Our target is an Rrf2 family transcriptional regulator.

Target sequence: MHISAKADYAMRALLELAREPSRPLTCEAIASSQEIPFRFLKSVVGELRRAGLVRSQRGCEGGYWLGRPAEDITLLDVTRAVDGELITLRGEPLAGLDYPGPATGLPDVWREVEAAAAAVLGGVTLTSLLGRGVVAGAARRGAA

Starting minibinder sequence: HHHHDEDEDDADLDEEGWDFEDFRKELQRLGESFKEMIEKFPSKKEQYIEEVAEMGEELIEKAPNVSEEEKEDLKKELRDFIEKVKREQ

The two are predicted to dock like this:
């Protein structure tokens, strides 16, 4: 399984917006905070806007906001918006995969792996992930 | 001969009407953005090189009004840019 740079940057950009949902951010601010190349971020945010995950307005008071409440956006929503399928084989979806003979059972294994990944990502909202950052930081300091 | 003359404060890129020159200009802007990031964060140079290659290839493959020969020219330009950046550090 390959996590694309687009998906990674998309999740980080959305988390920046989710931190204070009522306050808009510019692409420049997000790019600076997350160390994302500006032109890459503009492309990613365009995909997020077309998917309804962000909203934008031009002008000096403009910027980007979340398109839906942070508790309603899952990491699965984000990956689907920018990458489509979680797992592909030779660029193709797993859904139509079918093998002959003794390999006939292998496609179901691949689909089970994809389903497990989707369950993990679909179970994590932007809101819950922000909370994980606090818990993970505390556990790391306590464990050290 | 087309132009990309959209507002710089806009959220996204709109490629629907782009021709060869529009894609070439965007590829150049992409390269400049990555070069700035490499200068600012030299420890991430290899990461940014991989990312510009990935995004640049995707941009070229999506170019609707560009011939396969023209796409190969853009890919060569991208490769030349990447090699130059690798040499400059």
């Amino acid at each position: 399984m390959h996590i694309s740079a687009k998906a990674d940057y998309a999740m980080r950009a959305l988390l920046e917006l989710a931190r204070e949902p009522s306050r808009p951010l510019t692409c420049e601010a997000i790019a600076s905070s997350q160390e994302i190349p500006f032109r890459f971020l503009k492309s990613v945010v365009g995909e997020l806007r077309r998917a309804g995950l962000v909203r934008s307005q031009r002008g000096c008071e403009g910027g980007y906001w979340l398109g839906r409440p942070a508790e309603d956006i899952t990491l699965l929503d984000v990956t689907r918006a920018v990458d489509g399928e979680l797992i592909t084989l030779r660029g193709e979806p797993l859904a139509g995969l079918d093998y002959p003979g003794p390999a006939t059972g292998l496609p179901d294994v691949w689909r089970e792996v994809e389903a497990a990944a989707a369950a993990v990502l679909g179970g994590v909202t932007l809101t819950s992930l922000l909370g994980r950052g606090v818990v993970a930081g505390a556990a790391r300091r306590g464990a050290a | 001969h087309h132009h990309h003359d959209e507002d710089e404060d806009d959220a996204d890129l709109d490629e629907e009407g782009w021709d060869f020159e529009d894609f070439r200009k965007e590829l150049q802007r992409l390269g400049e953005s990555f070069k700035e990031m490499i200068e600012k964060f030299p420890s991430k140079k290899e990461q940014y090189i991989e990312e510009v290659a990935e995004m640049g290839e995707e941009l070229i493959e999506k170019a609707p009004n560009v011939s396969e020969e023209e796409k190969e020219d853009l890919k060569k330009e991208l490769r030349d840019f990447i090699e130059k950046v690798k040499r400059e550090q």

Every structure and binding outcome here is a computed prediction, and none has been measured.

## Candidate 1

We begin with three binder swaps, L30M's neighbourhood being helix 1 and the others' helix 2: together, L30->M, E51->D and V52->L are predicted to benefit binding. M30 rests against target R39, as leucine did. The shorter D51 still touches target A5, Y9 and F40 and hydrogen-bonds to Y9, while position 52 still has no lasting contact. Nearby, binder E54 gains a hydrogen bond to the target's A5 backbone. We cannot divide the credit, and all three carry forward.

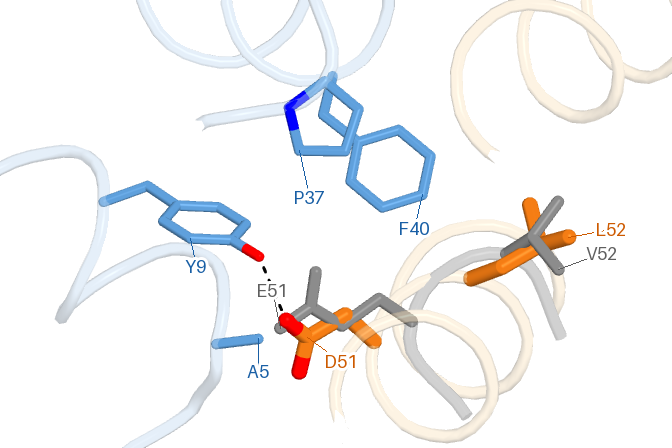
E51->D and V52->L near target A5, Y9, P37 and F40, with old side chains gray, new ones orange and target residues blue. Here and below, any dashes link polar atoms that lie close in one sampled model; only those that persist from model to model count as bonds in the text.

## Candidate 2

It would seem that E15->Y, in the loop before helix 1, leaves predicted affinity about where it was. Tyrosine gives up a salt bridge to target R50 and finds no replacement, so that bridge looks dispensable in this design. We keep E15.

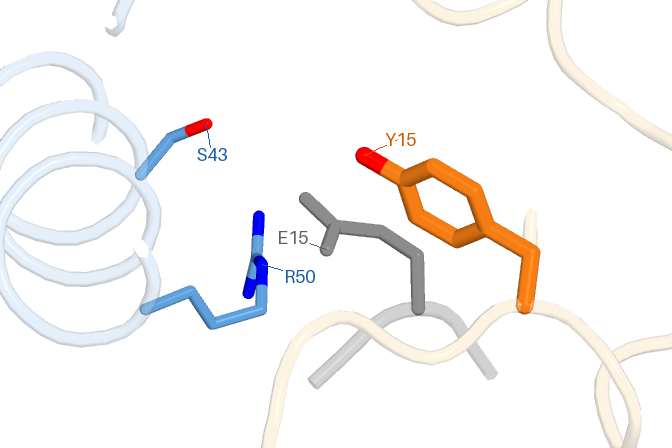
E15->Y beside target S43 and R50.

## Candidate 3

With G31->Q in helix 1, the modelled grip is essentially no tighter or looser. Neither residue holds a contact with the target, and a new salt bridge from binder D9 to target K42 brings no evident advantage. Glycine stays.

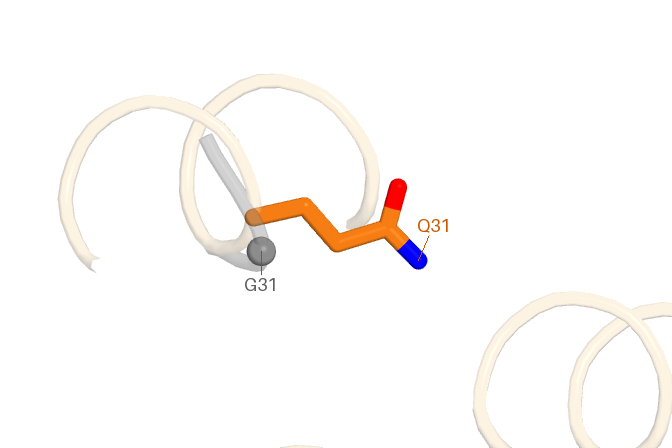
G31->Q, with no target residue near enough to draw.

## Candidate 4

Carrying E54->L in helix 2, the binder is expected to attach less firmly. Glutamate lies against target S4 and hydrogen-bonds to the A5 backbone. Leucine's side chain cannot make that bond, which may be why the binder can no longer be placed reliably. We keep E54.

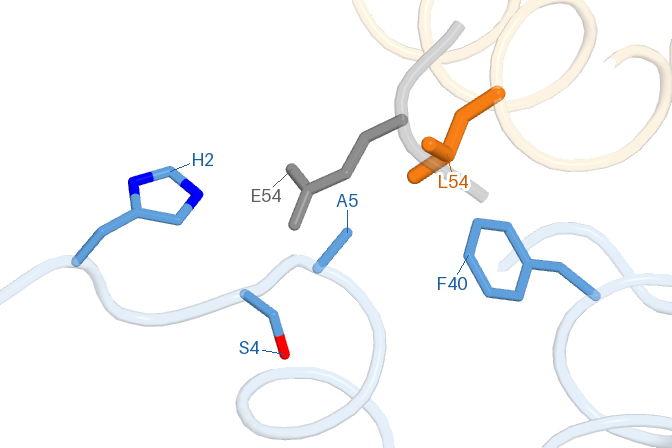
E54->L near target H2, S4, A5 and F40.

## Candidate 5

After E8->D in the loop, with D51->L and E54->I in helix 2, we see a large predicted loss in affinity. The old residues hydrogen-bond to target K42, Y9 and A5 respectively, E8 through its backbone. The new complex is too uncertain to read contacts from, and we take none of these swaps.

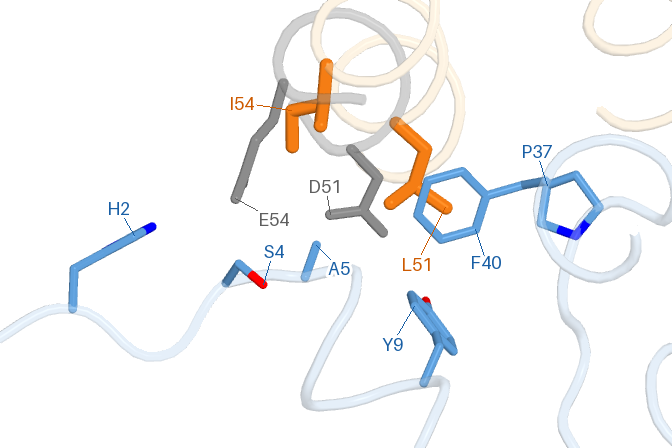
D51->L and E54->I near target S4, A5, Y9 and F40.

## Candidate 6

The loop swap L13->Y is predicted to be affinity-enhancing. Like leucine, tyrosine lies against target K42 and S43, though a backbone hydrogen bond to target R50 drops out. Its broad ring may cover that surface better, but the contacts alone do not explain the gain. Y13 joins the best design so far.

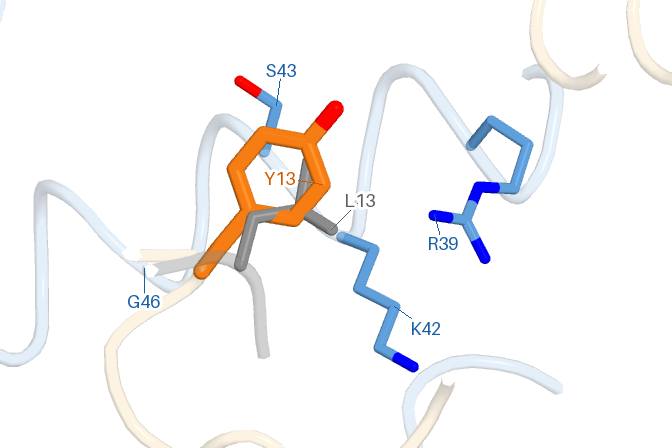
L13->Y with target R39, K42, S43 and G46.

## Candidate 7

Now E15->Y returns, alongside Y13, and is predicted to be strongly detrimental to binding. Glutamate only grazes target R50 here, and tyrosine has no stable partner, so the contacts explain little. Notice that this swap was neutral with L13: its effect appears to depend on the surrounding loop. E15 stays.

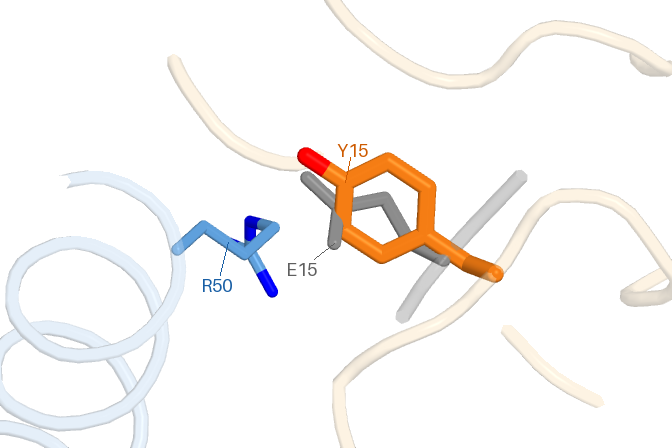
E15->Y beside target R50.

## Candidate 8

It would seem that the loop swaps A11->K and F41->K, with L52->W in helix 2, leave computed affinity lower. Position 11's backbone hydrogen bond moves from target R49 to K42. K41 keeps its contact with target E35 and adds a salt bridge, while W52 still meets target F40. An extra charge pair is thus no guarantee of improvement, and we drop all three.

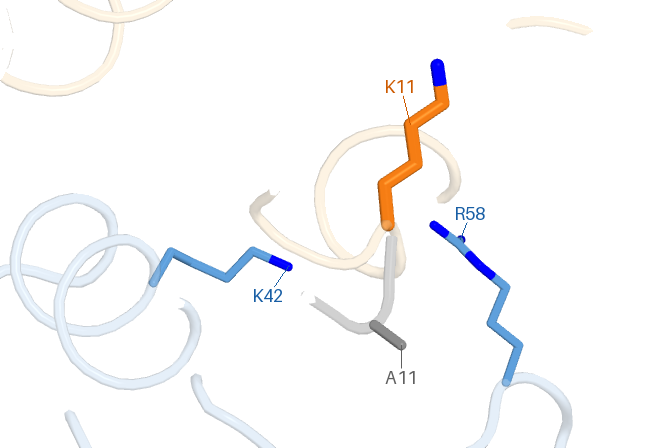
A11->K near target K42 and R58, with the old binder overlaid on the new pose.

## Candidate 9

With M37->I in helix 1, and Y48->R and D51->A in helix 2, the predicted grip is far looser. Beforehand, M37 covers target E35, I36 and P37, Y48 touches P37 and hydrogen-bonds to the E35 backbone, and D51 bonds to target Y9. Afterwards, no trustworthy arrangement emerges. We cannot single out a cause, and none carries forward.

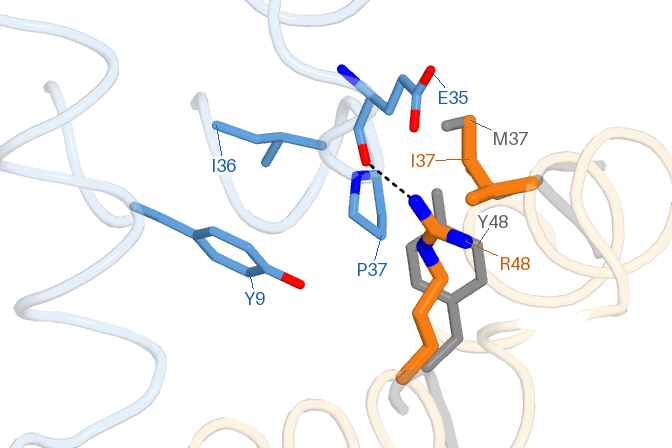
Y48->R and M37->I near target Y9, E35, I36 and P37.

## Candidate 10

Carrying the loop swaps D12->Y, D14->R and F41->A, the binder is expected to attach much less firmly. Position 12 has no lasting contact either way. D14's faint touch on target R50 disappears, as do F41's contact with target E35 and Y13's with target K42. A less acidic loop may suit this basic patch poorly, though the swaps are not separated. We leave them behind.

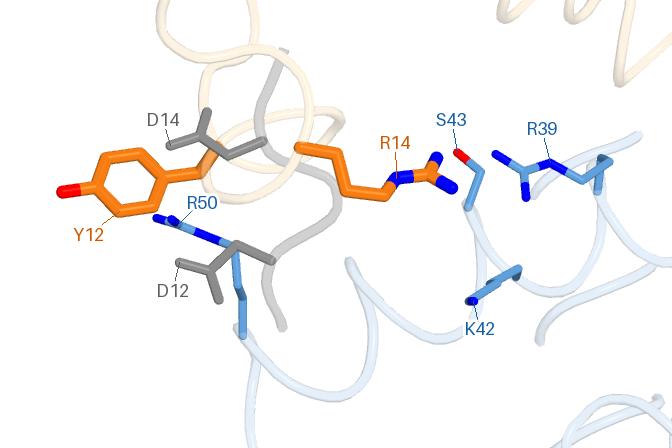
D12->Y and D14->R near target R39, K42, S43 and R50, with the old binder overlaid on the new pose.

## Candidate 11

After A11->V alone, the binder shows a large loss in modelled affinity. Alanine's backbone hydrogen bond to target R49 goes unreplaced, and binder Y13 leaves target K42. Valine branches close to the backbone, so it may disfavor the loop shape that supports both contacts. We keep alanine.

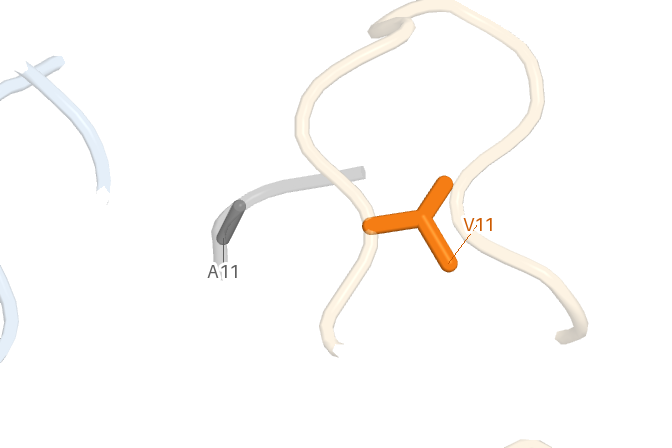
A11->V, with the old binder overlaid on the new pose and no target residue near enough to draw.

## Candidate 12

On its own, D51->L in helix 2 is predicted to be strongly affinity-reducing. Aspartate sits against target A5, Y9 and F40, bonding to Y9, whereas with leucine the binder's placement becomes uncertain. Added bulk, lost polarity or both could be responsible. D51 stays.

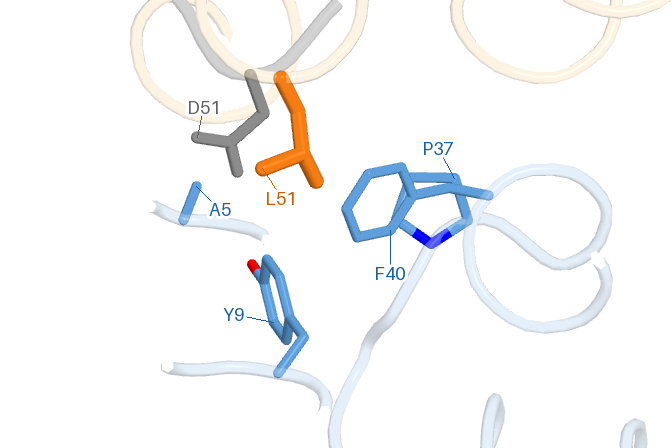
D51->L among target A5, Y9, P37 and F40.

## Candidate 13

At the same position, D51->F is predicted to be highly detrimental. You might imagine a ring pairing with target Y9 and F40, yet aspartate's contacts give way to no dependable complex. Large nonpolar groups seem ill suited here, and we again keep D51.

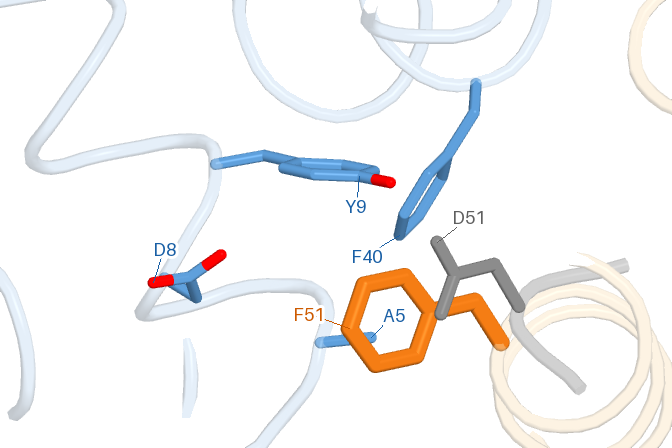
D51->F among target A5, D8, Y9 and F40.

## Candidate 14

It would seem that F34->A, in helix 1, leaves predicted affinity far higher. Phenylalanine only brushes target P37 and F40, while alanine settles against F40. Plausibly the ring is an obstacle, and a methyl group lets the surfaces fit more closely. A34 enters the best design so far.

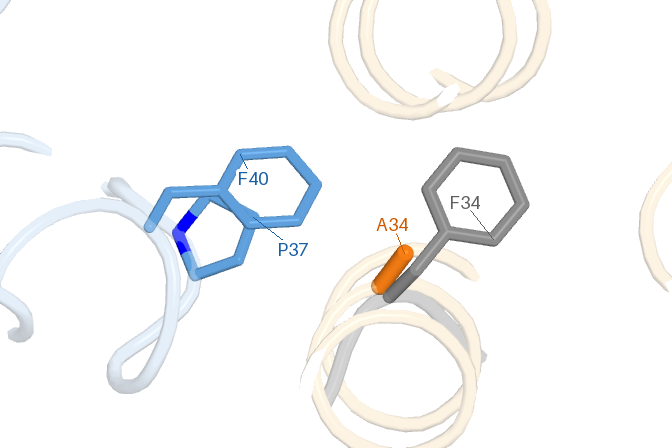
F34->A beside target P37 and F40.

## Candidate 15

With Y13->L and D14->N in the loop, plus D51->A in helix 2, the computed grip is about the same. L13 preserves tyrosine's contacts, N14 loses a glancing touch on target R50, and A51 meets target Y9 and F40 without the hydrogen bond, suggesting that bond is not essential here. Binder D12 gains a salt bridge to target R49, while binder A11, M30 and M55 lose contacts. Gains and losses may cancel, and we adopt nothing.

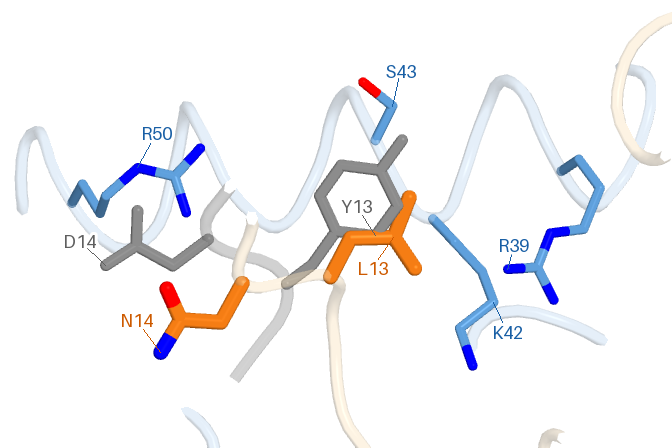
Y13->L and D14->N near target R39, K42, S43 and R50.

## Candidate 16

Carrying Y13->I, the binder is expected to attach about as firmly. Isoleucine retains the packing against target K42 and S43 and the backbone bond to R50, so a ring seems unnecessary in this design. Target R49 trades its bond with binder A11 for a salt bridge with D12. Y13 stays.

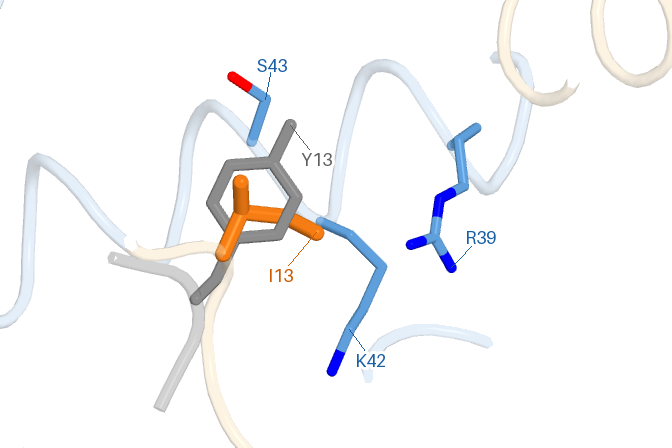
Y13->I beside target R39, K42 and S43.

## Candidate 17

After D51->S, predicted affinity is roughly level with the best design so far. Serine loses touch with target A5 but still meets Y9 and F40 and hydrogen-bonds to Y9. Apparently a small polar group can serve without a charge. We retain D51.

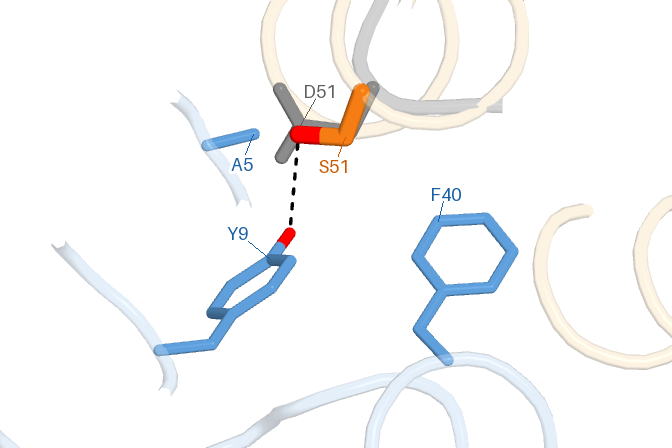
D51->S among target A5, Y9 and F40.

## Candidate 18

The combination of E8->D and Y13->H in the loop with L52->I in helix 2 is predicted to reduce affinity. Position 8 loses a marginal contact with target G59, and I52 still meets target F40. H13 keeps the backbone bond to target R50 but leaves K42 and S43, and binder A11 loses its bond to target R49. A loosened loop is a possible cause, though no swap is isolated. None is kept.

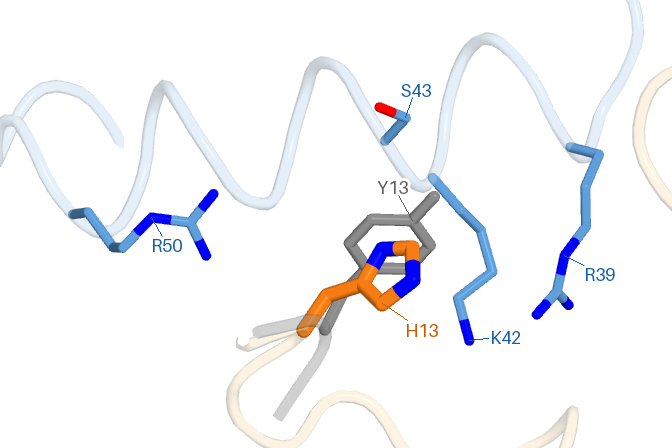
Y13->H near target R39, K42, S43 and R50.

## The resulting design

Our overall best is candidate 14, carrying L13->Y, L30->M, F34->A, E51->D and V52->L. It is predicted to bind far better than the start, with a confidently modelled interface.

Final sequence: HHHHDEDEDDADYDEEGWDFEDFRKELQRMGESAKEMIEKFPSKKEQYIEDLAEMGEELIEKAPNVSEEEKEDLKKELRDFIEKVKREQ

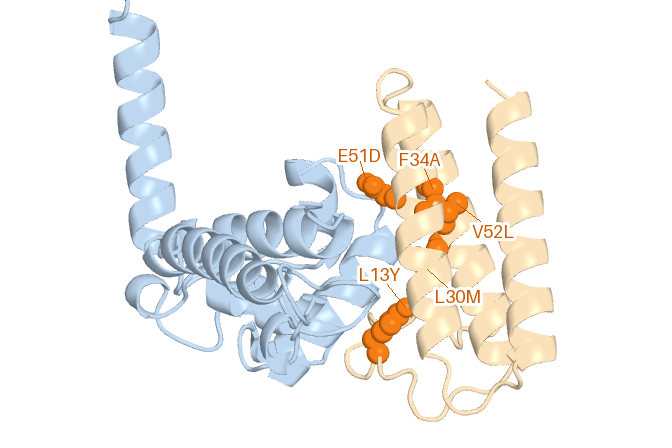
The whole final complex, with the target pale blue, the binder pale orange and side chains that differ from the start as orange spheres.

So what does this target want? The predictions favor a close nonpolar fit around target F40, supplied by binder M30, A34, L52 and M55, with alanine much preferred to phenylalanine at 34. Beside it, binder M37, F41 and Y48 cover target E35 to P37, though none was varied alone.

Facing target A5 and Y9, they favor a small residue at binder position 51, such as aspartate or serine, and a hydrogen-bonding glutamate at 54. Acidic binder residues D9, E15, E26 and E58 pair with target K42, R50, R39 and K6 respectively. In the binder's loop, the preference is for alanine at 11 and a side chain at 13 that covers target K42 and S43, such as tyrosine or isoleucine.

Finally, the predictions argue against leucine or phenylalanine at binder position 51, leucine at 54, valine at 11, and tyrosine at 15 when 13 is also tyrosine.